Tuning a minibinder against a Bacteroidota coiled coil protein

The target is a coiled coil domain-containing protein from Bacteroidota, possibly a single domain of it, with this sequence: MNKEDFKNKAKKSIDDIYAKINELEAKQDKVKGDVKAEYEEQLNNLKTKKEELQAKHEALFNASDEKWDEVKSAFSSAADSFKEGFSKIASLL

The starting binder is a 92-residue minibinder: SQQEIAARYAARLAKALVNGQSSVSEEAKDAFDEVFNEAMKLAMQIVDGKISAKKAFKKILKLIKTAKKYGLADEKDLDELEKLAKKEYAKQ

Predicted starting complex, target first:
């Protein structure tokens, strides 16, 4: 996958993440009262992971050819961390 | 309820995928992302009541088949979840 294709896929991934977070926020009132506080905490953690992923996404556009593999890997790791957080909050629904 | 069980199984599939994600080959990364995103989307659709329990279990089984085909998660975890989802689907 060339750099431009990866950047475009990363942008789409970021856009999808915004939509997913908005859906999770809309579902807060469907969460059982006994896990509602944990749901809000995990949602805040997920928003933090999104912010970190956005920072790594911006780094993709500033990366030199020499540093490309390092920056691509950092973005991928942040995306994996987001997926972990996302699966955790979904278990509370 | 059948809806709660289906949502739990979709979330369990997503968790199995996350637990195995460090072992997924570069060639399988696109398939991994697709299956994971579909499992999470499914879990949310079930909670919203936008999909029947029967359709939800059928889709879970299809996603498990894809996950097994590409080695996206631990095979024992996928086999156990597949057995459970087949049992629930048969009740529909």
């Amino acid at each position: 996958m060339n750099k431009e294709d990866f950047k475009n896929k990363a942008k789409k991934s970021i856009d999808d993440i915004y939509a997913k977070i908005n859906e999770l926020e809309a579902k807060q009132d469907k969460v059982k009262g006994d896990v509602k506080a944990e749901y809000e905490e995990q949602l805040n953690n997920l928003k933090t992971k999104k912010e970190e992923l956005q920072a790594k996404h911006e780094a993709l556009f500033n990366a030199s050819d020499e540093k490309w593999d390092e920056v691509k890997s950092a973005f991928s790791s942040a995306a994996d961390s987001f997926k972990e957080g996302f699966s955790k909050i979904a278990s509370l629904l | 309820s059948q809806q709660e069980i289906a949502a739990r199984y979709a979330a369990r599939l997503a968790k199995a995928l996350v637990n195995g994600q460090s072992s997924v080959s570069e060639e399988a990364k696109d398939a991994f992302d697709e299956v994971f995103n579909e499992a999470m989307k499914l879990a949310m659709q079930i909670v919203d009541g936008k999909i029947s329990a029967k359709k939800a279990f059928k889709k879970i089984l299809k996603l498990i088949k894809t996950a097994k085909k590409y080695g996206l998660a631990d095979e024992k975890d996928l086999d156990e979840l597949e057995k459970l989802a087949k049992k629930e689907y048969a009740k529909q």

The site is mostly helical. It combines charged target residues, including K9, K20, E23, K27, D80 and K83, with the nonpolar F86, A90 and L93, and the binder faces it with helices 1 and 2. All structures and binding effects here are inferred by computation, not measured. Each round alters the current lead, meaning the best design so far.

Binder V18 begins against target K83 and E84, while binder N37 hydrogen-bonds to target K20. How do V18T and N37Q together change predicted affinity? They probably lower it sharply, and the starting design stays. No reliable bound structure emerges. Added polarity at 18 or a longer amide at 37 could be responsible.

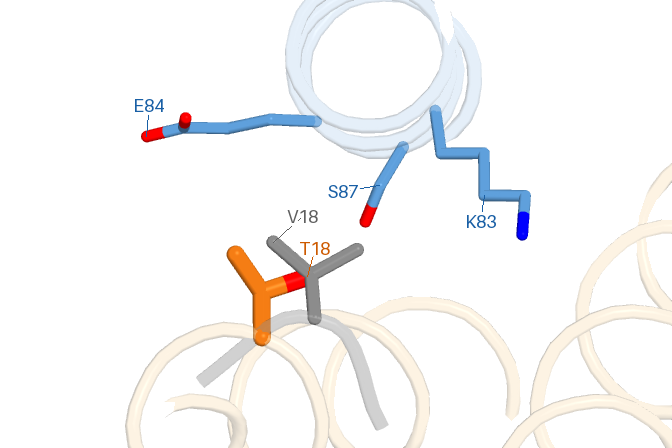
V18T beside target K83, E84 and S87, with the old side chain gray, the new one orange and target residues blue. These views use one predicted model apiece and draw its polar contacts as dashes; some don't hold up in repeat predictions, and the text doesn't count them.

Binder A14, in helix 1, only grazes target S87. Does A14M at least match the current lead? Yes, it is predicted to surpass it, and is carried forward. M14 packs against target F86, suggesting that a longer nonpolar side chain reaches a ring that alanine cannot. The gain comes despite lost hydrogen bonds to target D80 and K20.

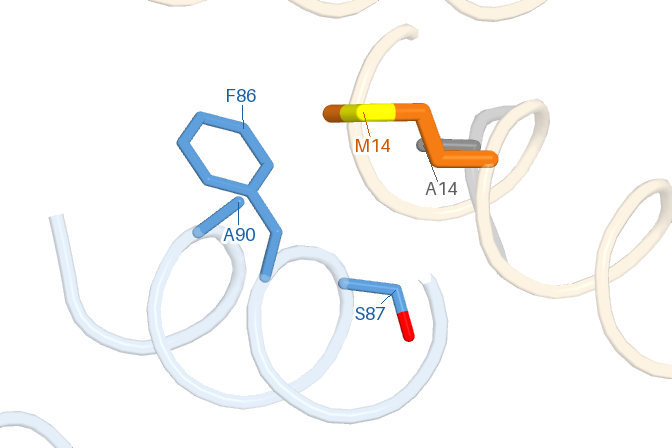
A14M with target F86, S87 and A90.

Binder M40, in helix 2, now rests on target K20 and F86. If we introduce M40A, should we expect improvement? Yes, a large one, and the change is kept. A40 still touches target F86, binder F36 regains that ring, and binder Q21 recovers its hydrogen bond to target D80. Methionine may have been crowding the interface.

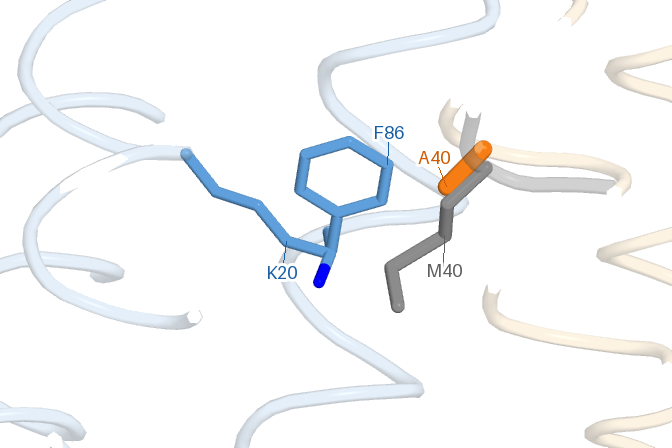
M40A with target K20 and F86.

Binder M44 spans target E23, L24, K27, F86 and L93. Is M44V worth synthesizing, judged by predicted affinity? No, it is expected to bind far worse. V44 reaches only target E23, and binder V47 loses target K27. The short, branched valine seems unable to cover the surface that flexible methionine does.

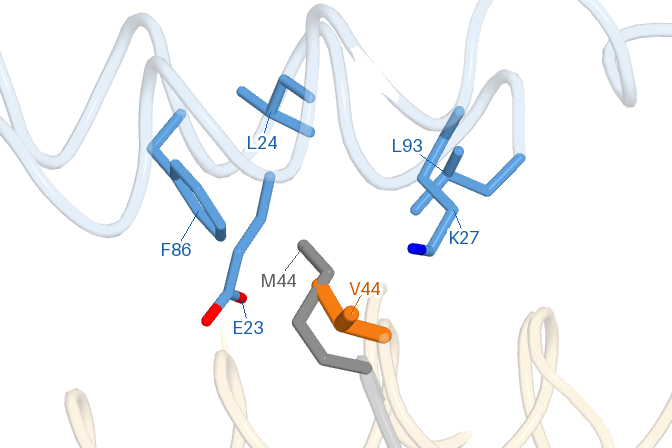
M44V with target E23, L24, K27, F86 and L93.

Binder A16, in helix 1, has no consistent contact with the target. What does A16I do to predicted affinity? It probably raises it, and this variant becomes the current lead. I16 makes no steady contact either, and binder A11 loses target S91, so the contacts do not explain the gain.

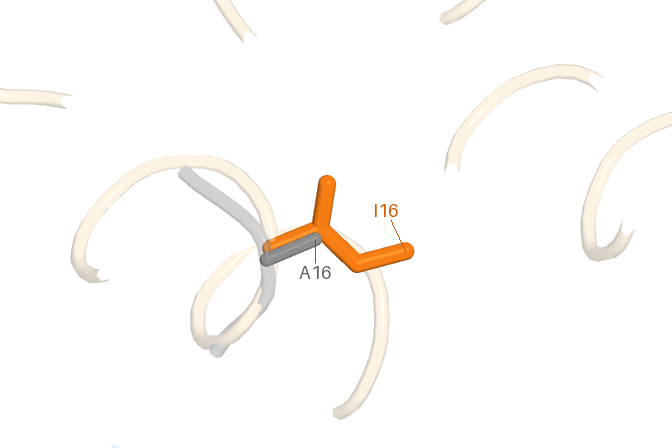
A16I, with no target residue near enough to draw.

Binder E26, in helix 2, forms a salt bridge with target K72. Is E26Y at least as good as the current lead? Yes, it is predicted to roughly match it, though a tie is not carried forward. Y26 lies against target M1 and hydrogen-bonds to its backbone, which may offset the lost charge pair.

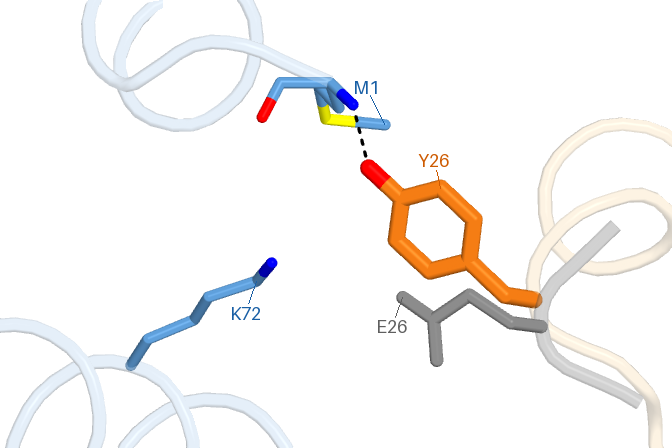
E26Y with target M1 and K72.

Binder K15 brushes target S87, and binder F32 packs against target K83. Should we expect improvement from K15F with F32E? No, expect a steep decline. The model finds no convincing placement for this binder. Losing the ring against lysine's hydrocarbon stem is a plausible cause, but the two changes cannot be separated.

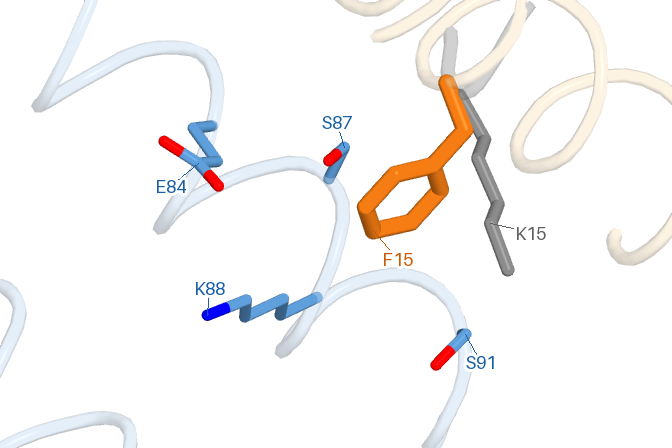
K15F, laid onto the earlier design's pose, with target E84, S87, K88 and S91.

Binder K15 therefore keeps its light touch on target S87. Is K15Q worth making for a gain in expected affinity? Probably not, as modelled binding looks unchanged. Q15 only skims target S87 and S91. Binder E4 gains a salt bridge to target K32 and binder A11 regains target S91, with no evident benefit.

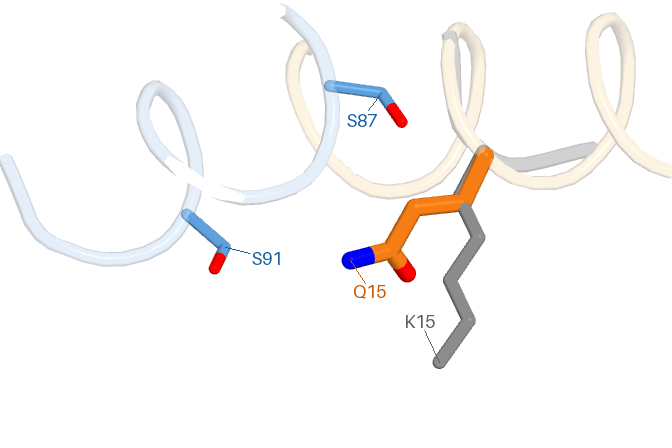
K15Q with target S87 and S91.

Binder F36, in helix 2, lies against target K83 and F86. How does F36T affect computed affinity? It probably lowers it greatly, and no dependable complex is predicted. Small, polar threonine likely cannot replace a ring that covers both a lysine stem and another aromatic ring.

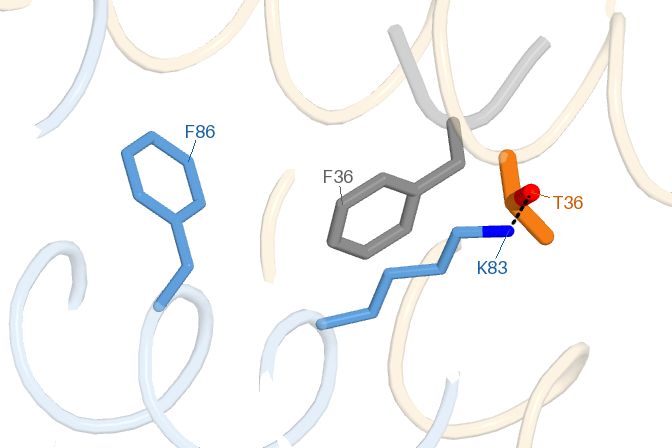
F36T with target K83 and F86.

Binder Q45, in helix 2, has no stable partner on the target. Does Q45E hold level with the current lead? Yes, it is predicted to match it, and the lead stays. E45 also lacks a partner, which may be why the added charge matters little.

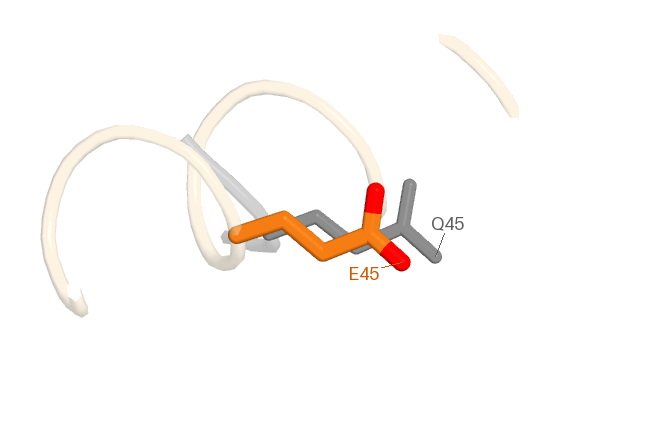
Q45E, with no target residue near enough to draw.

Binder D30 makes a salt bridge with target K9. Would D30K be expected to improve the binder? No, expect a large decline. No trustworthy bound arrangement remains, plausibly because reversing the charge turns attraction to that lysine into repulsion.

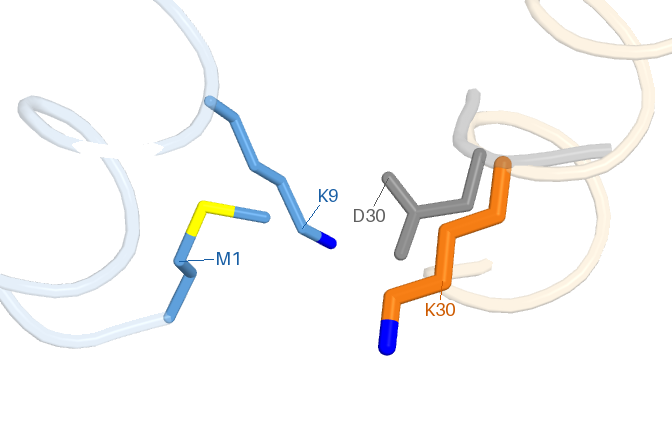
D30K, laid onto the earlier design's pose, with target M1 and K9.

Binder Q3, early in helix 1, makes no lasting target contact. Does its predicted affinity make Q3N worth synthesizing? Probably not, since binding is expected to be about the same. The shorter amide finds no partner either. Elsewhere, contacts with target K32 and S91 appear while binder M44 loses target L93.

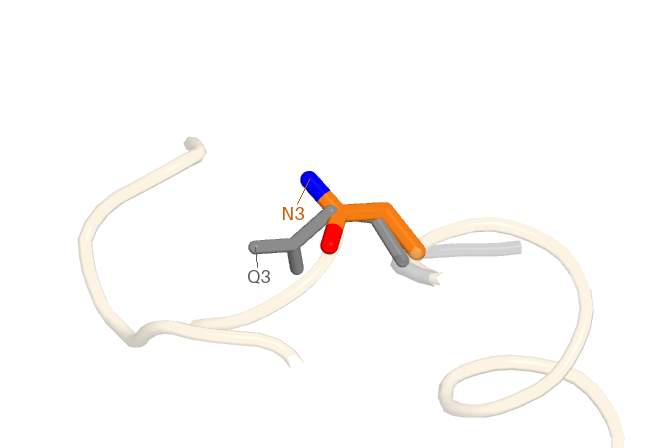
Q3N, with no target residue near enough to draw.

Binder A40 sits against target F86. How does A40G change predicted affinity? It probably leaves it unchanged, so alanine stays. G40 hardly reaches the ring, and surrounding contacts are both gained and lost. Leaving room appears to matter more here than the packing of alanine's methyl group.

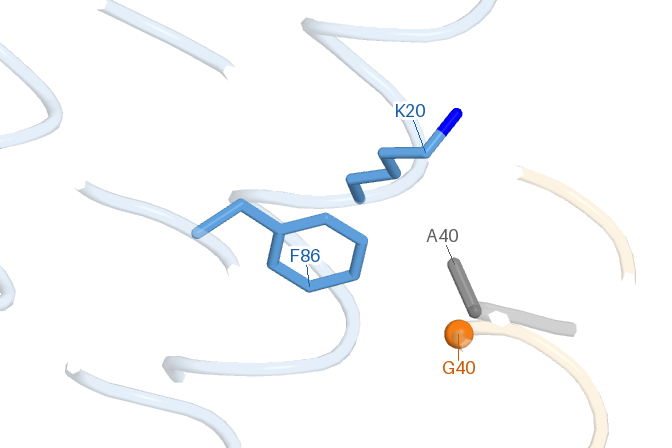
A40G with target K20 and F86.

Neither binder A7 nor binder Q45 touches the target consistently. Does A7L with Q45E meet the standard of the current lead? Yes, it is predicted to exceed it, and both changes are kept. L7 packs against target L93 as binder M44 lets go of it, and a backbone hydrogen bond links binder K15 and target S87. E45 still has no partner and made no clear difference alone, so the new leucine pairing is the likely source of the gain.

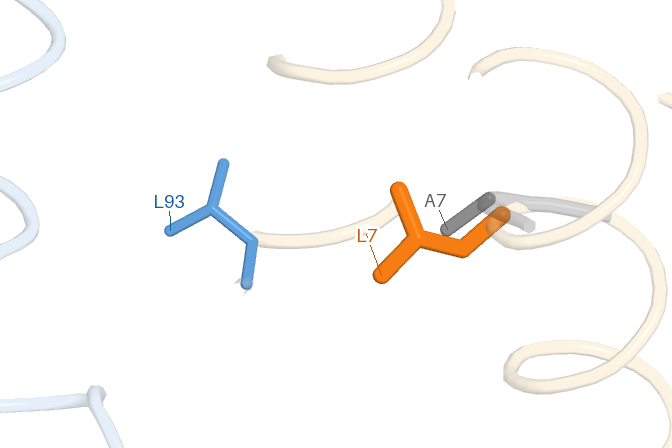
A7L with target L93.

Binder Q21 rests on target D80 and hydrogen-bonds to its backbone. If we introduce Q21D, should the binder improve? No, expect a decline. D21 puts a negative charge near target D80 and cannot donate glutamine's hydrogen bond, and both effects probably contribute.

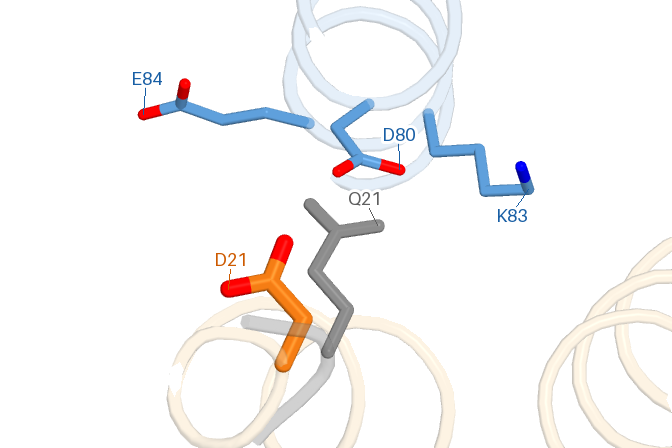
Q21D with target D80, K83 and E84.

Binder M14 packs against target F86. Is M14Q worth making, going by modelled binding strength? No, it is predicted to bind much worse. Q14 makes only glancing contact with target F86, S87 and A90. Glutamine is about as long as methionine, so this position seems to need nonpolar character as well as reach.

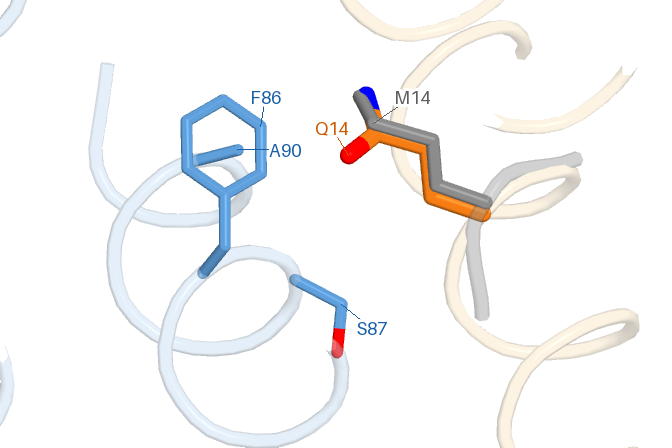
M14Q with target F86, S87 and A90.

Binder E26 still pairs with target K72. What does E26W do to predicted affinity? It probably leaves it about the same, and glutamate stays. W26 holds no steady target contact, which suggests that this salt bridge is dispensable even without a replacement.

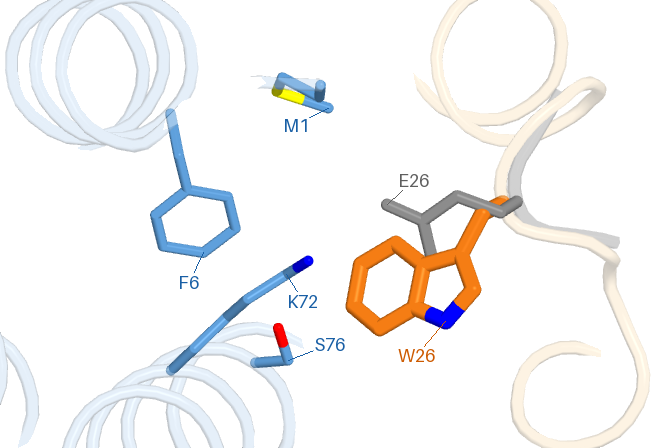
E26W with target M1, F6, K72 and S76.

Binder F36 still covers target K83 and F86. Can F36S equal the current lead? No, it is predicted to fall far short, with no credible bound structure. As with threonine, the likely cause is the loss of a broad nonpolar surface.

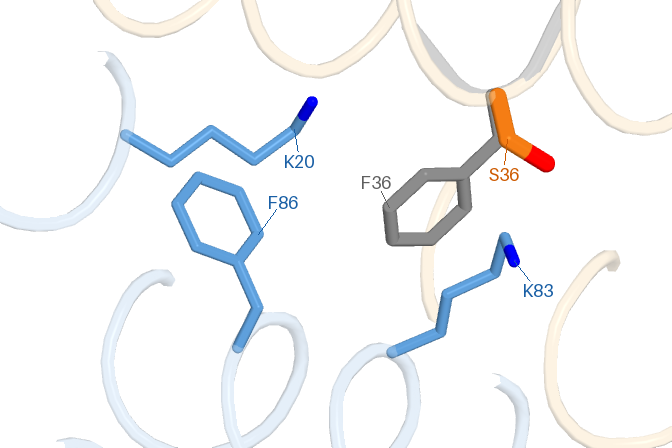
F36S, laid onto the earlier design's pose, with target K20, K83 and F86.

In the current lead, binder D30 pairs with target K9, and binder N37 again hydrogen-bonds to target K20. Should we expect improvement from D30H with N37G? No, expect a severe decline. The model cannot place the binder with confidence. Histidine removes the negative charge, while glycine removes the amide and may loosen helix 2, but the share of each is unknown.

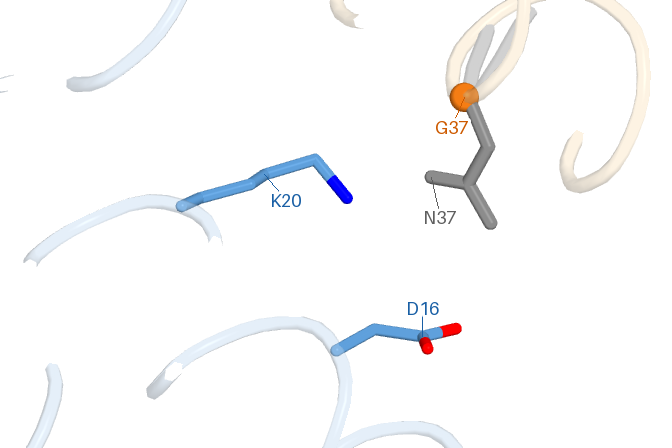
N37G, laid onto the earlier design's pose, with target D16 and K20.

The best design overall carries A7L, A14M, A16I, M40A and Q45E. It has a confidently modelled interface and is predicted to bind far better than the start: SQQEIALRYAARLMKILVNGQSSVSEEAKDAFDEVFNEAAKLAMEIVDGKISAKKAFKKILKLIKTAKKYGLADEKDLDELEKLAKKEYAKQ

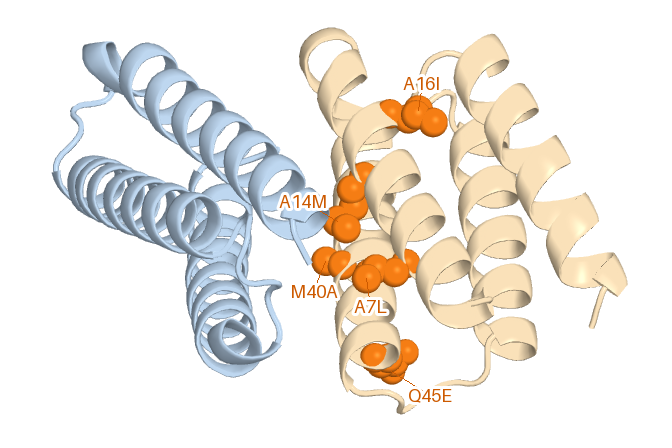
The final complex, with the target pale blue, the binder pale orange and side chains that differ from the start as orange spheres.

The predictions favor a binder that surrounds target F86 with nonpolar side chains of suitable size: methionine at 14, phenylalanine at 36 and something small at 40. They also favor leucine at binder 7 against target L93, a long methionine at 44 along target E23 and K27, and, for unclear reasons, isoleucine at 16.

Around that patch, they favor an acid at binder 30 facing target K9 and a neutral hydrogen-bond donor at 21 facing target D80. Binder V18, F32 and N37 are prudent to keep, though they are changed only in pairs, while positions 3, 15, 26 and 45 tolerate the single changes tried. The predictions argue against small polar residues at 36, a polar one at 14, a short one at 44, bulk at 40, and like charges beside target K9 or D80.